Student: How can a small helical protein grip a surface that mixes tyrosine rings, acidic side chains and exposed backbone? That is the problem posed by the Ras-binding domain of the human PI3K delta catalytic subunit.

The target is: NRALLVNVKFEGSEESFTFQVSTKDVPLALMACALRKKATVFRQPLVEQPEDYTLQVNGRHEYLYGSYPLCQFQYICSCLHSGLTPHLTMVH

The starting 65-residue minibinder is: GPANLNAKGNTKHMRRFGRRIVRKYGSPRLKRAFAALMKAKTIQEQQRAMRRFMREKEKARKAQQ

A model of the two together, with the target as the first chain:
Amino acid sequence: NRALLVNVKFEGSEESFTFQVSTKDVPLALMACALRKKATVFRQPLVEQPEDYTLQVNGRHEYLYGSYPLCQFQYICSCLHSGLTPHLTMVH
Amino acid sequence: GPANLNAKGNTKHMRRFGRRIVRKYGSPRLKRAFAALMKAKTIQEQQRAMRRFMREKEKARKAQQ
């Protein structure tokens, strides 16, 4: 169980959020965090569901979803090995 | 339990995400890609199926512009 910083933006927005998750979290948990962060930052009610989105690696046709811990995804493993922050997009 | 919920949770997630997109764009290729997405069982199958689905979504979106 390792801490992992992630950078997440929403499709069509230039604003991104950086926050910490666990490498054992599943993508839905990450997406739920992103929605809570967006709601807090923009002072909007949290009415969106993480299930309405998928999570895409920025600039690639690679997606993080399903019931797998984040550490099982090749991109996440690569970022952990390289000491890089994953950059991801919430796609509706 | 968590293993059963995880399998149910993934199916529910992809049904919700994919069905909304299929309803919006409606192409036959997108519908077939959605069926493949719902059938994928491994992480590799899920990656291939989602790439196909998102490609077909973009083609259908552009065709409607």

Tutor: It has to cover the rings while giving buried polar groups partners to replace water. Every structure and effect on binding here comes from computation, with nothing measured experimentally.

Student: What do G9E and N10T do in the binder's first helix?

Tutor: They are predicted to be harmless but no help, so the starting design stays. E9 grazes target L28, and T10 extends its position's contact from target G66 to Y65 and S67. Binder R16 loses its salt bridge to target D52, perhaps offsetting that.

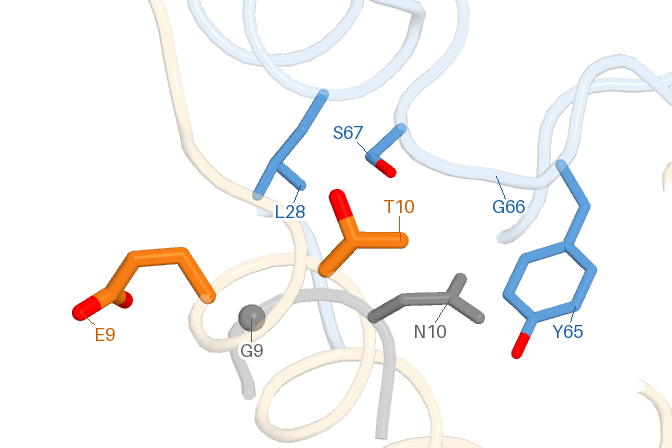
N10T and G9E near target L28, Y65, G66 and S67, with old side chains gray, new ones orange and target residues blue. These views use one predicted model apiece and draw its polar contacts as dashes; some don't hold up in repeat predictions, and the text doesn't count them.

Student: What about H13R and I21V in helix 1, with I43A and M50L in helix 3?

Tutor: Computed binding goes down sharply. R13 keeps histidine's hydrogen bond to the target Y53 backbone but leaves Y65. A43 gives up target Q72 and F73, and L50 loses T54. Thinner packing is a plausible cause, though no swap is isolated.

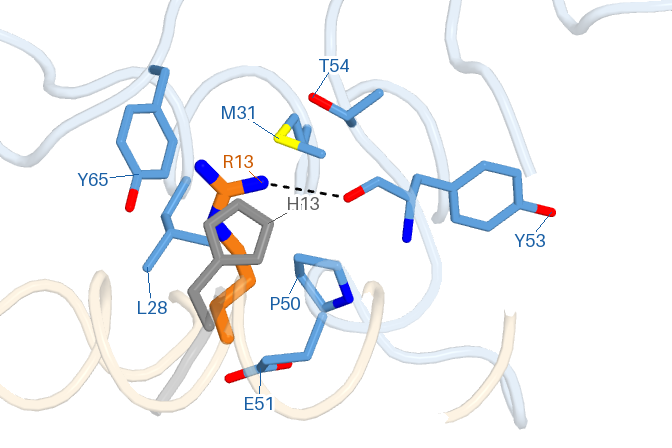
H13R among target L28, P50, E51, Y53 and Y65.

Student: And M14W with I43L?

Tutor: That variant is probably inferior by the score. Where methionine touches target Y65, tryptophan spreads across several residues and bonds to the Y53 backbone, while binder H13 loses that bond. L43 keeps isoleucine's partners. The big ring may be displacing a useful neighbor.

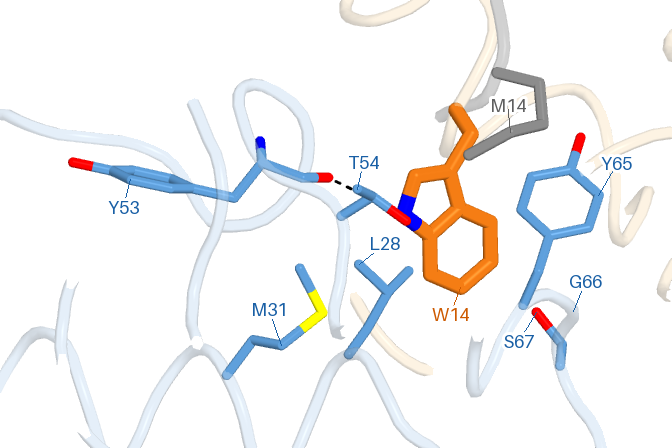
M14W beside target L28, Y53, T54, Y65 and G66.

Student: How do A7S and G9E fare alongside E58R and R61K in helix 3?

Tutor: The modelled interface improves, making this the best design so far. None of these positions had a steady contact. Now E9 hydrogen-bonds to target S67, loop residue S7 brushes it, and R58 just reaches target H61 and Y63. K61 stays free, while binder K57 gains a bond to the target H92 backbone. The swaps share the credit.

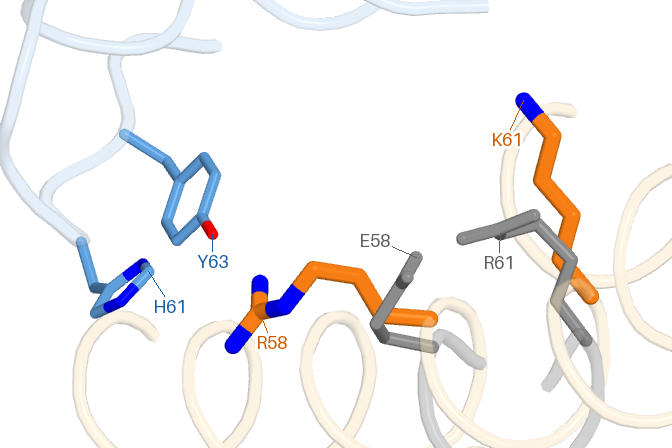
E58R and R61K, with target H61 and Y63.

Student: Suppose that design takes N4M and L5Y in the opening loop, plus H13N and F17Q.

Tutor: The set is predicted to be damaging, and the binder shifts. N13 loses histidine's bonds to the backbone of target Y53 and G66. Q17 picks up the Y53 bond but abandons phenylalanine's seat against target D52, Y53 and T54. Amides may be poor substitutes for these rings.

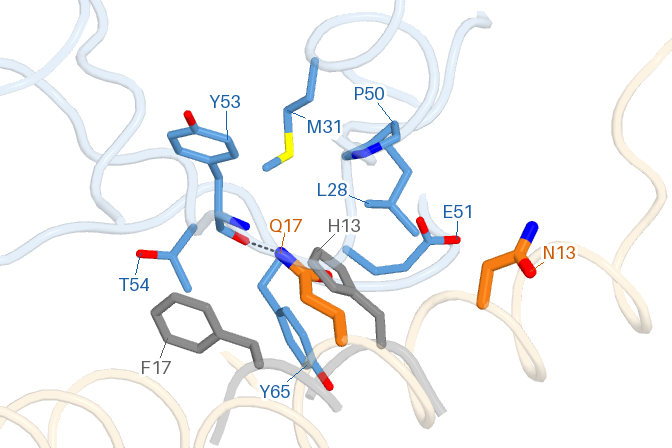
F17Q and H13N near target L28, E51, Y53 and Y65.

Student: What happens with R16N and R58N?

Tutor: The modelled interface deteriorates greatly. R16 lies along target Q49 and E51 and pairs with D52, whereas short, neutral asparagine only skims E51. N58 loses its light contacts too. The missing salt bridge may matter, but the G9E and N10T variant loses it without penalty, so it is unlikely to be the whole story.

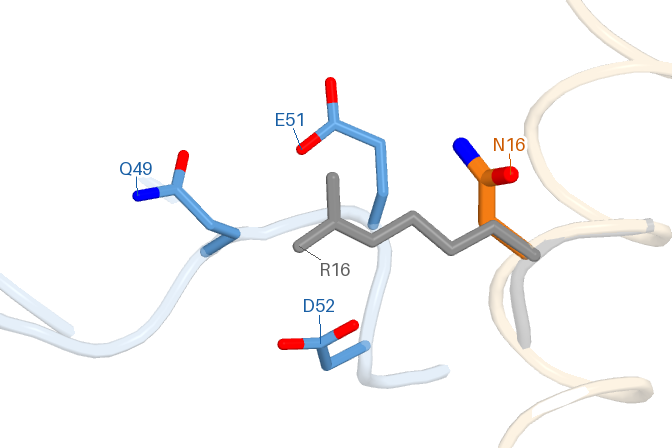
R16N facing target Q49, E51 and D52.

Student: How about N4V, F17L, R20Q and I21N?

Tutor: Computed binding holds about level, and they are not adopted. L17 loosely touches the patch that phenylalanine covers, suggesting that another hydrophobic side chain can serve. The other positions have little or no contact to lose.

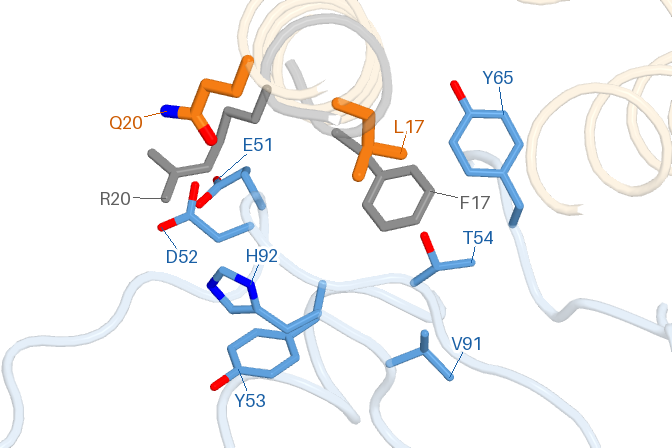
F17L and R20Q near target D52, Y53, T54 and H92.

Student: And R16H, F17Y and R20A, with Q47M in helix 3?

Tutor: This variant is slightly inferior by the score. H16 holds target D52 by a hydrogen bond instead of a salt bridge, and M47 trades a bond to the target Y63 backbone for contact with E62 and F73. A20 touches nothing. Y17 adds a bond to the target H92 backbone, possibly softening the losses.

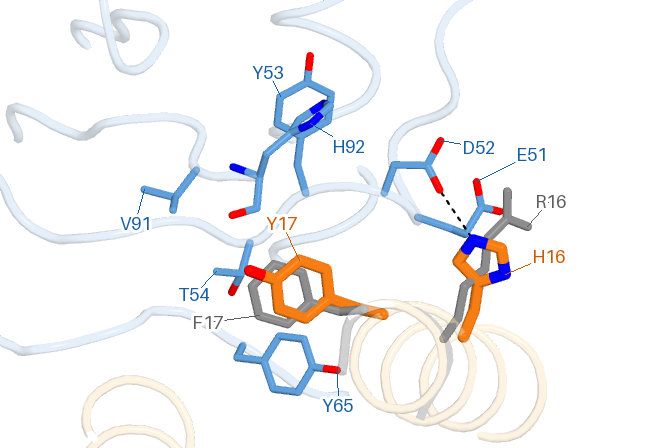
F17Y and R16H with target E51, D52, Y53 and H92.

Student: What do I43V and Q46E do in helix 3?

Tutor: They are predicted to be harmful. V43 still meets target Y68, and E46 still bonds to Y65, so their own contacts don't explain it. Farther away, binder N10 loses its hold on target S67 and Y68.

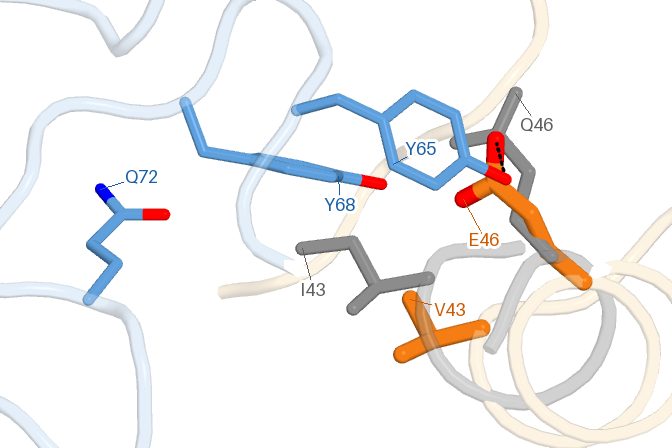
I43V and Q46E beside target Y65, Y68 and Q72.

Student: What of H13F, I21L, I43S and Q47K?

Tutor: Computed binding goes down steeply, and no reliable placement of the binder emerges. Phenylalanine cannot make histidine's hydrogen bonds to the target backbone, and serine offers target Y68 less nonpolar surface than isoleucine. Without trustworthy new contacts, those explanations remain guesses.

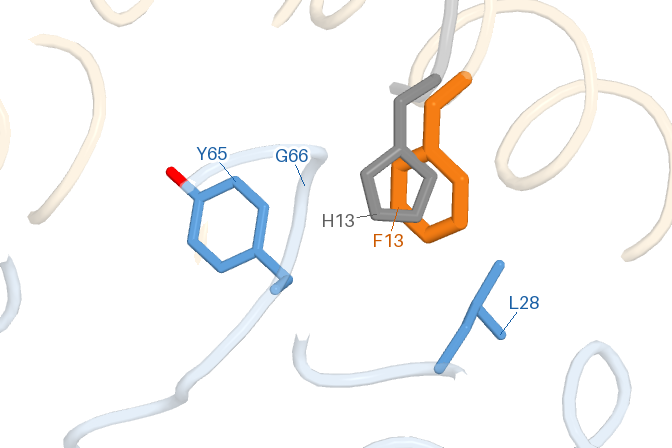
H13F near target L28, Y65 and G66, with the old binder laid onto the new pose.

Student: What if N10T is paired with I43V?

Tutor: The pair is predicted to be tolerated, with no gain to carry forward. T10 keeps the bond to the target S67 backbone and adds one to its side chain. Both positions loosen on target Y68, which may cancel the benefit.

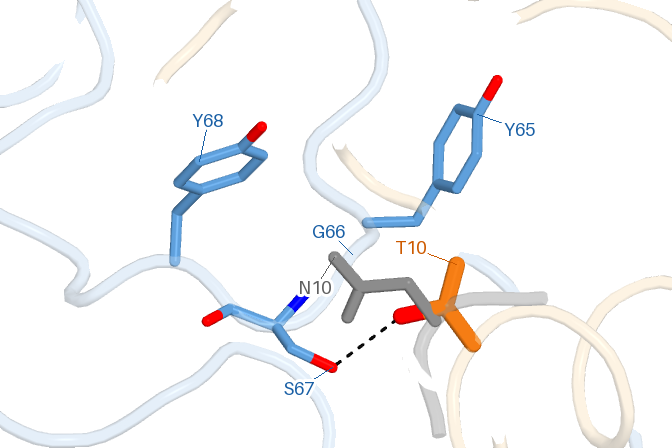
N10T against target Y65, G66, S67 and Y68.

Student: And N4W with Q47I?

Tutor: The modelled interface is about as good as before, so the best design so far stands. W4 finds no steady partner. I47 exchanges the bond to target Y63 for nonpolar contact with F73, suggesting that bond is dispensable.

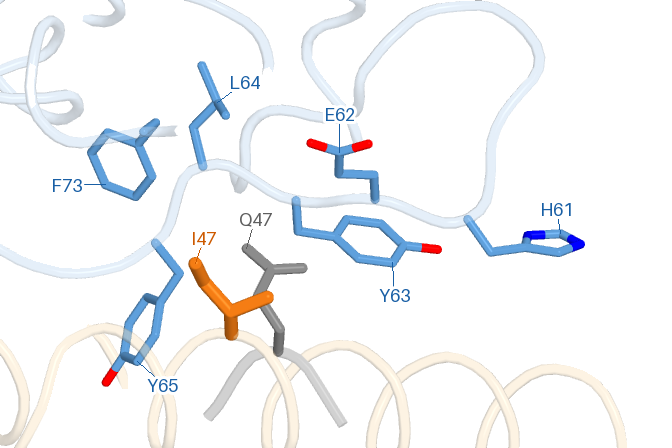
Q47I near target E62, Y63 and F73.

Student: How do N4F, Q47V, R51H and R58Q compare?

Tutor: They are inferior by the score. F4 and V47 behave much like W4 and I47, so suspicion falls on the helix 3 arginines. H51 still touches target H61, but Q58 no longer reaches H61 or Y63. Lost reach or positive charge could be responsible.

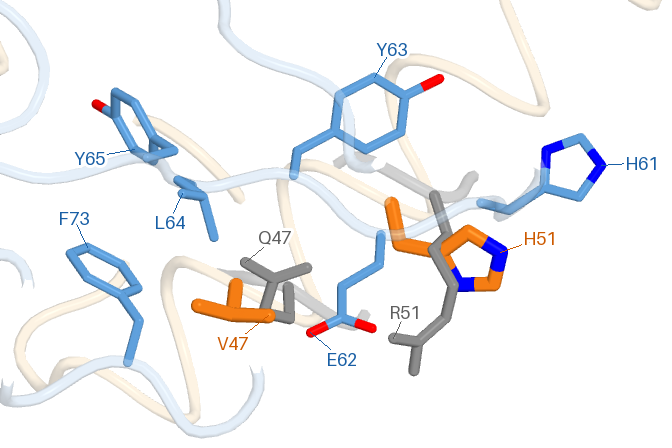
Q47V and R51H with target H61, Y63 and F73.

Student: What does N4M do alone?

Tutor: Computed binding goes up slightly, and the swap is kept. Asparagine grazes target Y68, while methionine has no lasting contact, so the contacts offer no explanation.

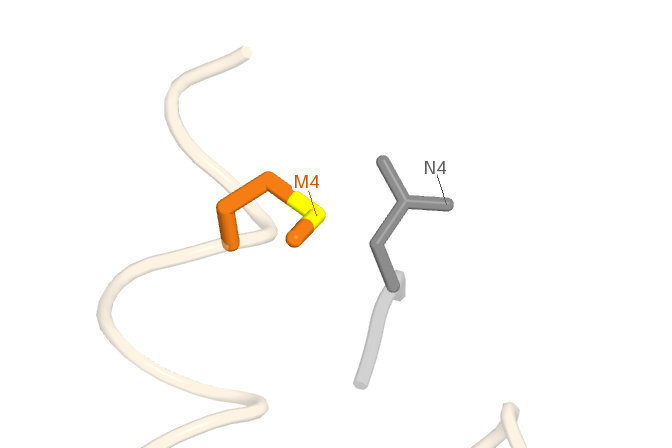
N4M, with the old binder laid onto the new pose and no target residue close enough to draw.

Student: What about adding N6P, N10T, M14L and K57R?

Tutor: Together they are predicted to be advantageous, and all are carried forward. R57, in helix 3, keeps the bond to target H92 and adds a salt bridge to E11. T10 trades a hydrogen bond to target Y68 for one to the S67 side chain. L14 rests on target Y65 as methionine did, and P6 brushes Y68, perhaps stiffening the binder's loop. Earlier variants containing N10T are level, so threonine alone may not account for this.

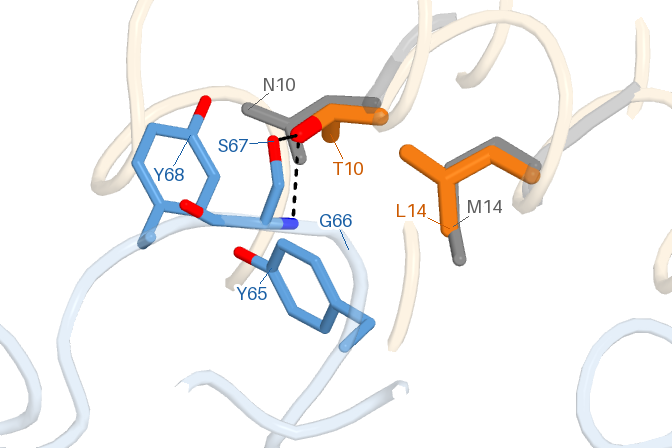
N10T and M14L beside target Y65, G66, S67 and Y68.

Student: And Q46E with Q47R?

Tutor: The modelled interface improves slightly, and both stay. E46 preserves glutamine's contacts with target Y65 and Y68, while R47 lets go of E62 and Y63 and only skims Y65. The gain may be indirect, since binder S7 now bonds to target Y68, binder K24 to target H92, and binder M54 meets target T54. Q46E fares worse alongside I43V, so it can't be called helpful in itself.

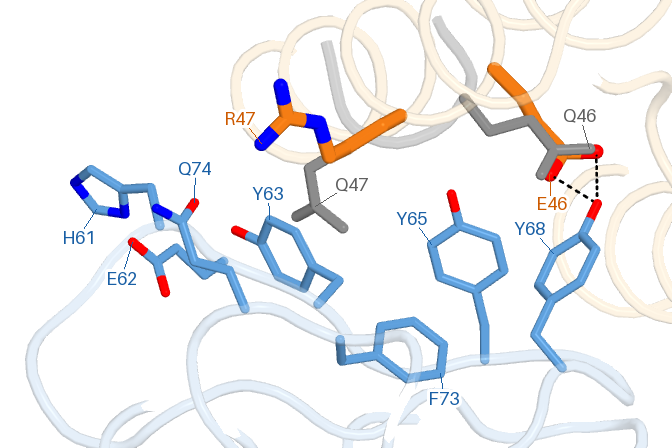
Q47R and Q46E near target E62, Y63, Y65 and Y68.

Student: Which design is best overall?

Tutor: That one, which is far superior to the start by the score and has a confidently predicted interface. It carries N4M, N6P, A7S, G9E, N10T, M14L, Q46E, Q47R, K57R, E58R and R61K.

Its sequence is: GPAMLPSKETTKHLRRFGRRIVRKYGSPRLKRAFAALMKAKTIQEERRAMRRFMRERRKAKKAQQ

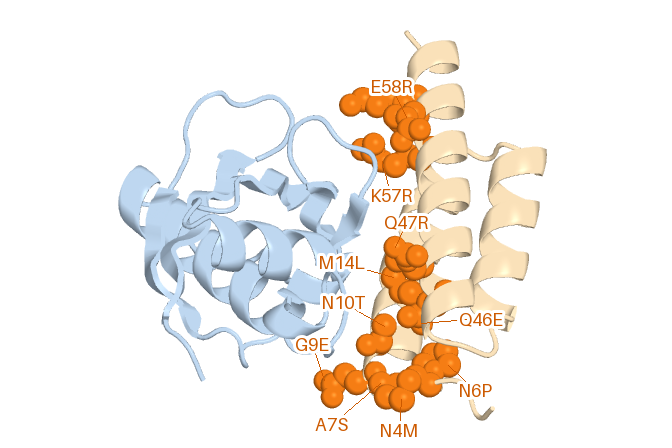
The whole final complex, with the target pale blue, the binder pale orange and side chains that differ from the start as orange spheres.

Student: So what does this target want from a binder?

Tutor: The predictions favor a first helix that both packs and hydrogen-bonds. Binder H13 lies against target L28 and Y65 while bonding to the Y53 and G66 backbone, and small hydroxyl side chains at binder positions 7 and 10 engage target S67. Hydrophobic residues at binder positions 14, 17, 43, 50 and 54 cover the target's tyrosines and T54, with glutamine or glutamate at 46 bonding to target Y68.

Around that core, they favor long, positive side chains: binder R16 and R20 at target D52, R57 and K61 at target E11, and R58 at target H61 and Y63. Binder position 47 is more permissive. Although the evidence comes from combined swaps, the predictions argue against replacing H13, crowding it with a bulky ring at 14, shortening the arginines at 16 and 58, or cutting I43 down to alanine or serine.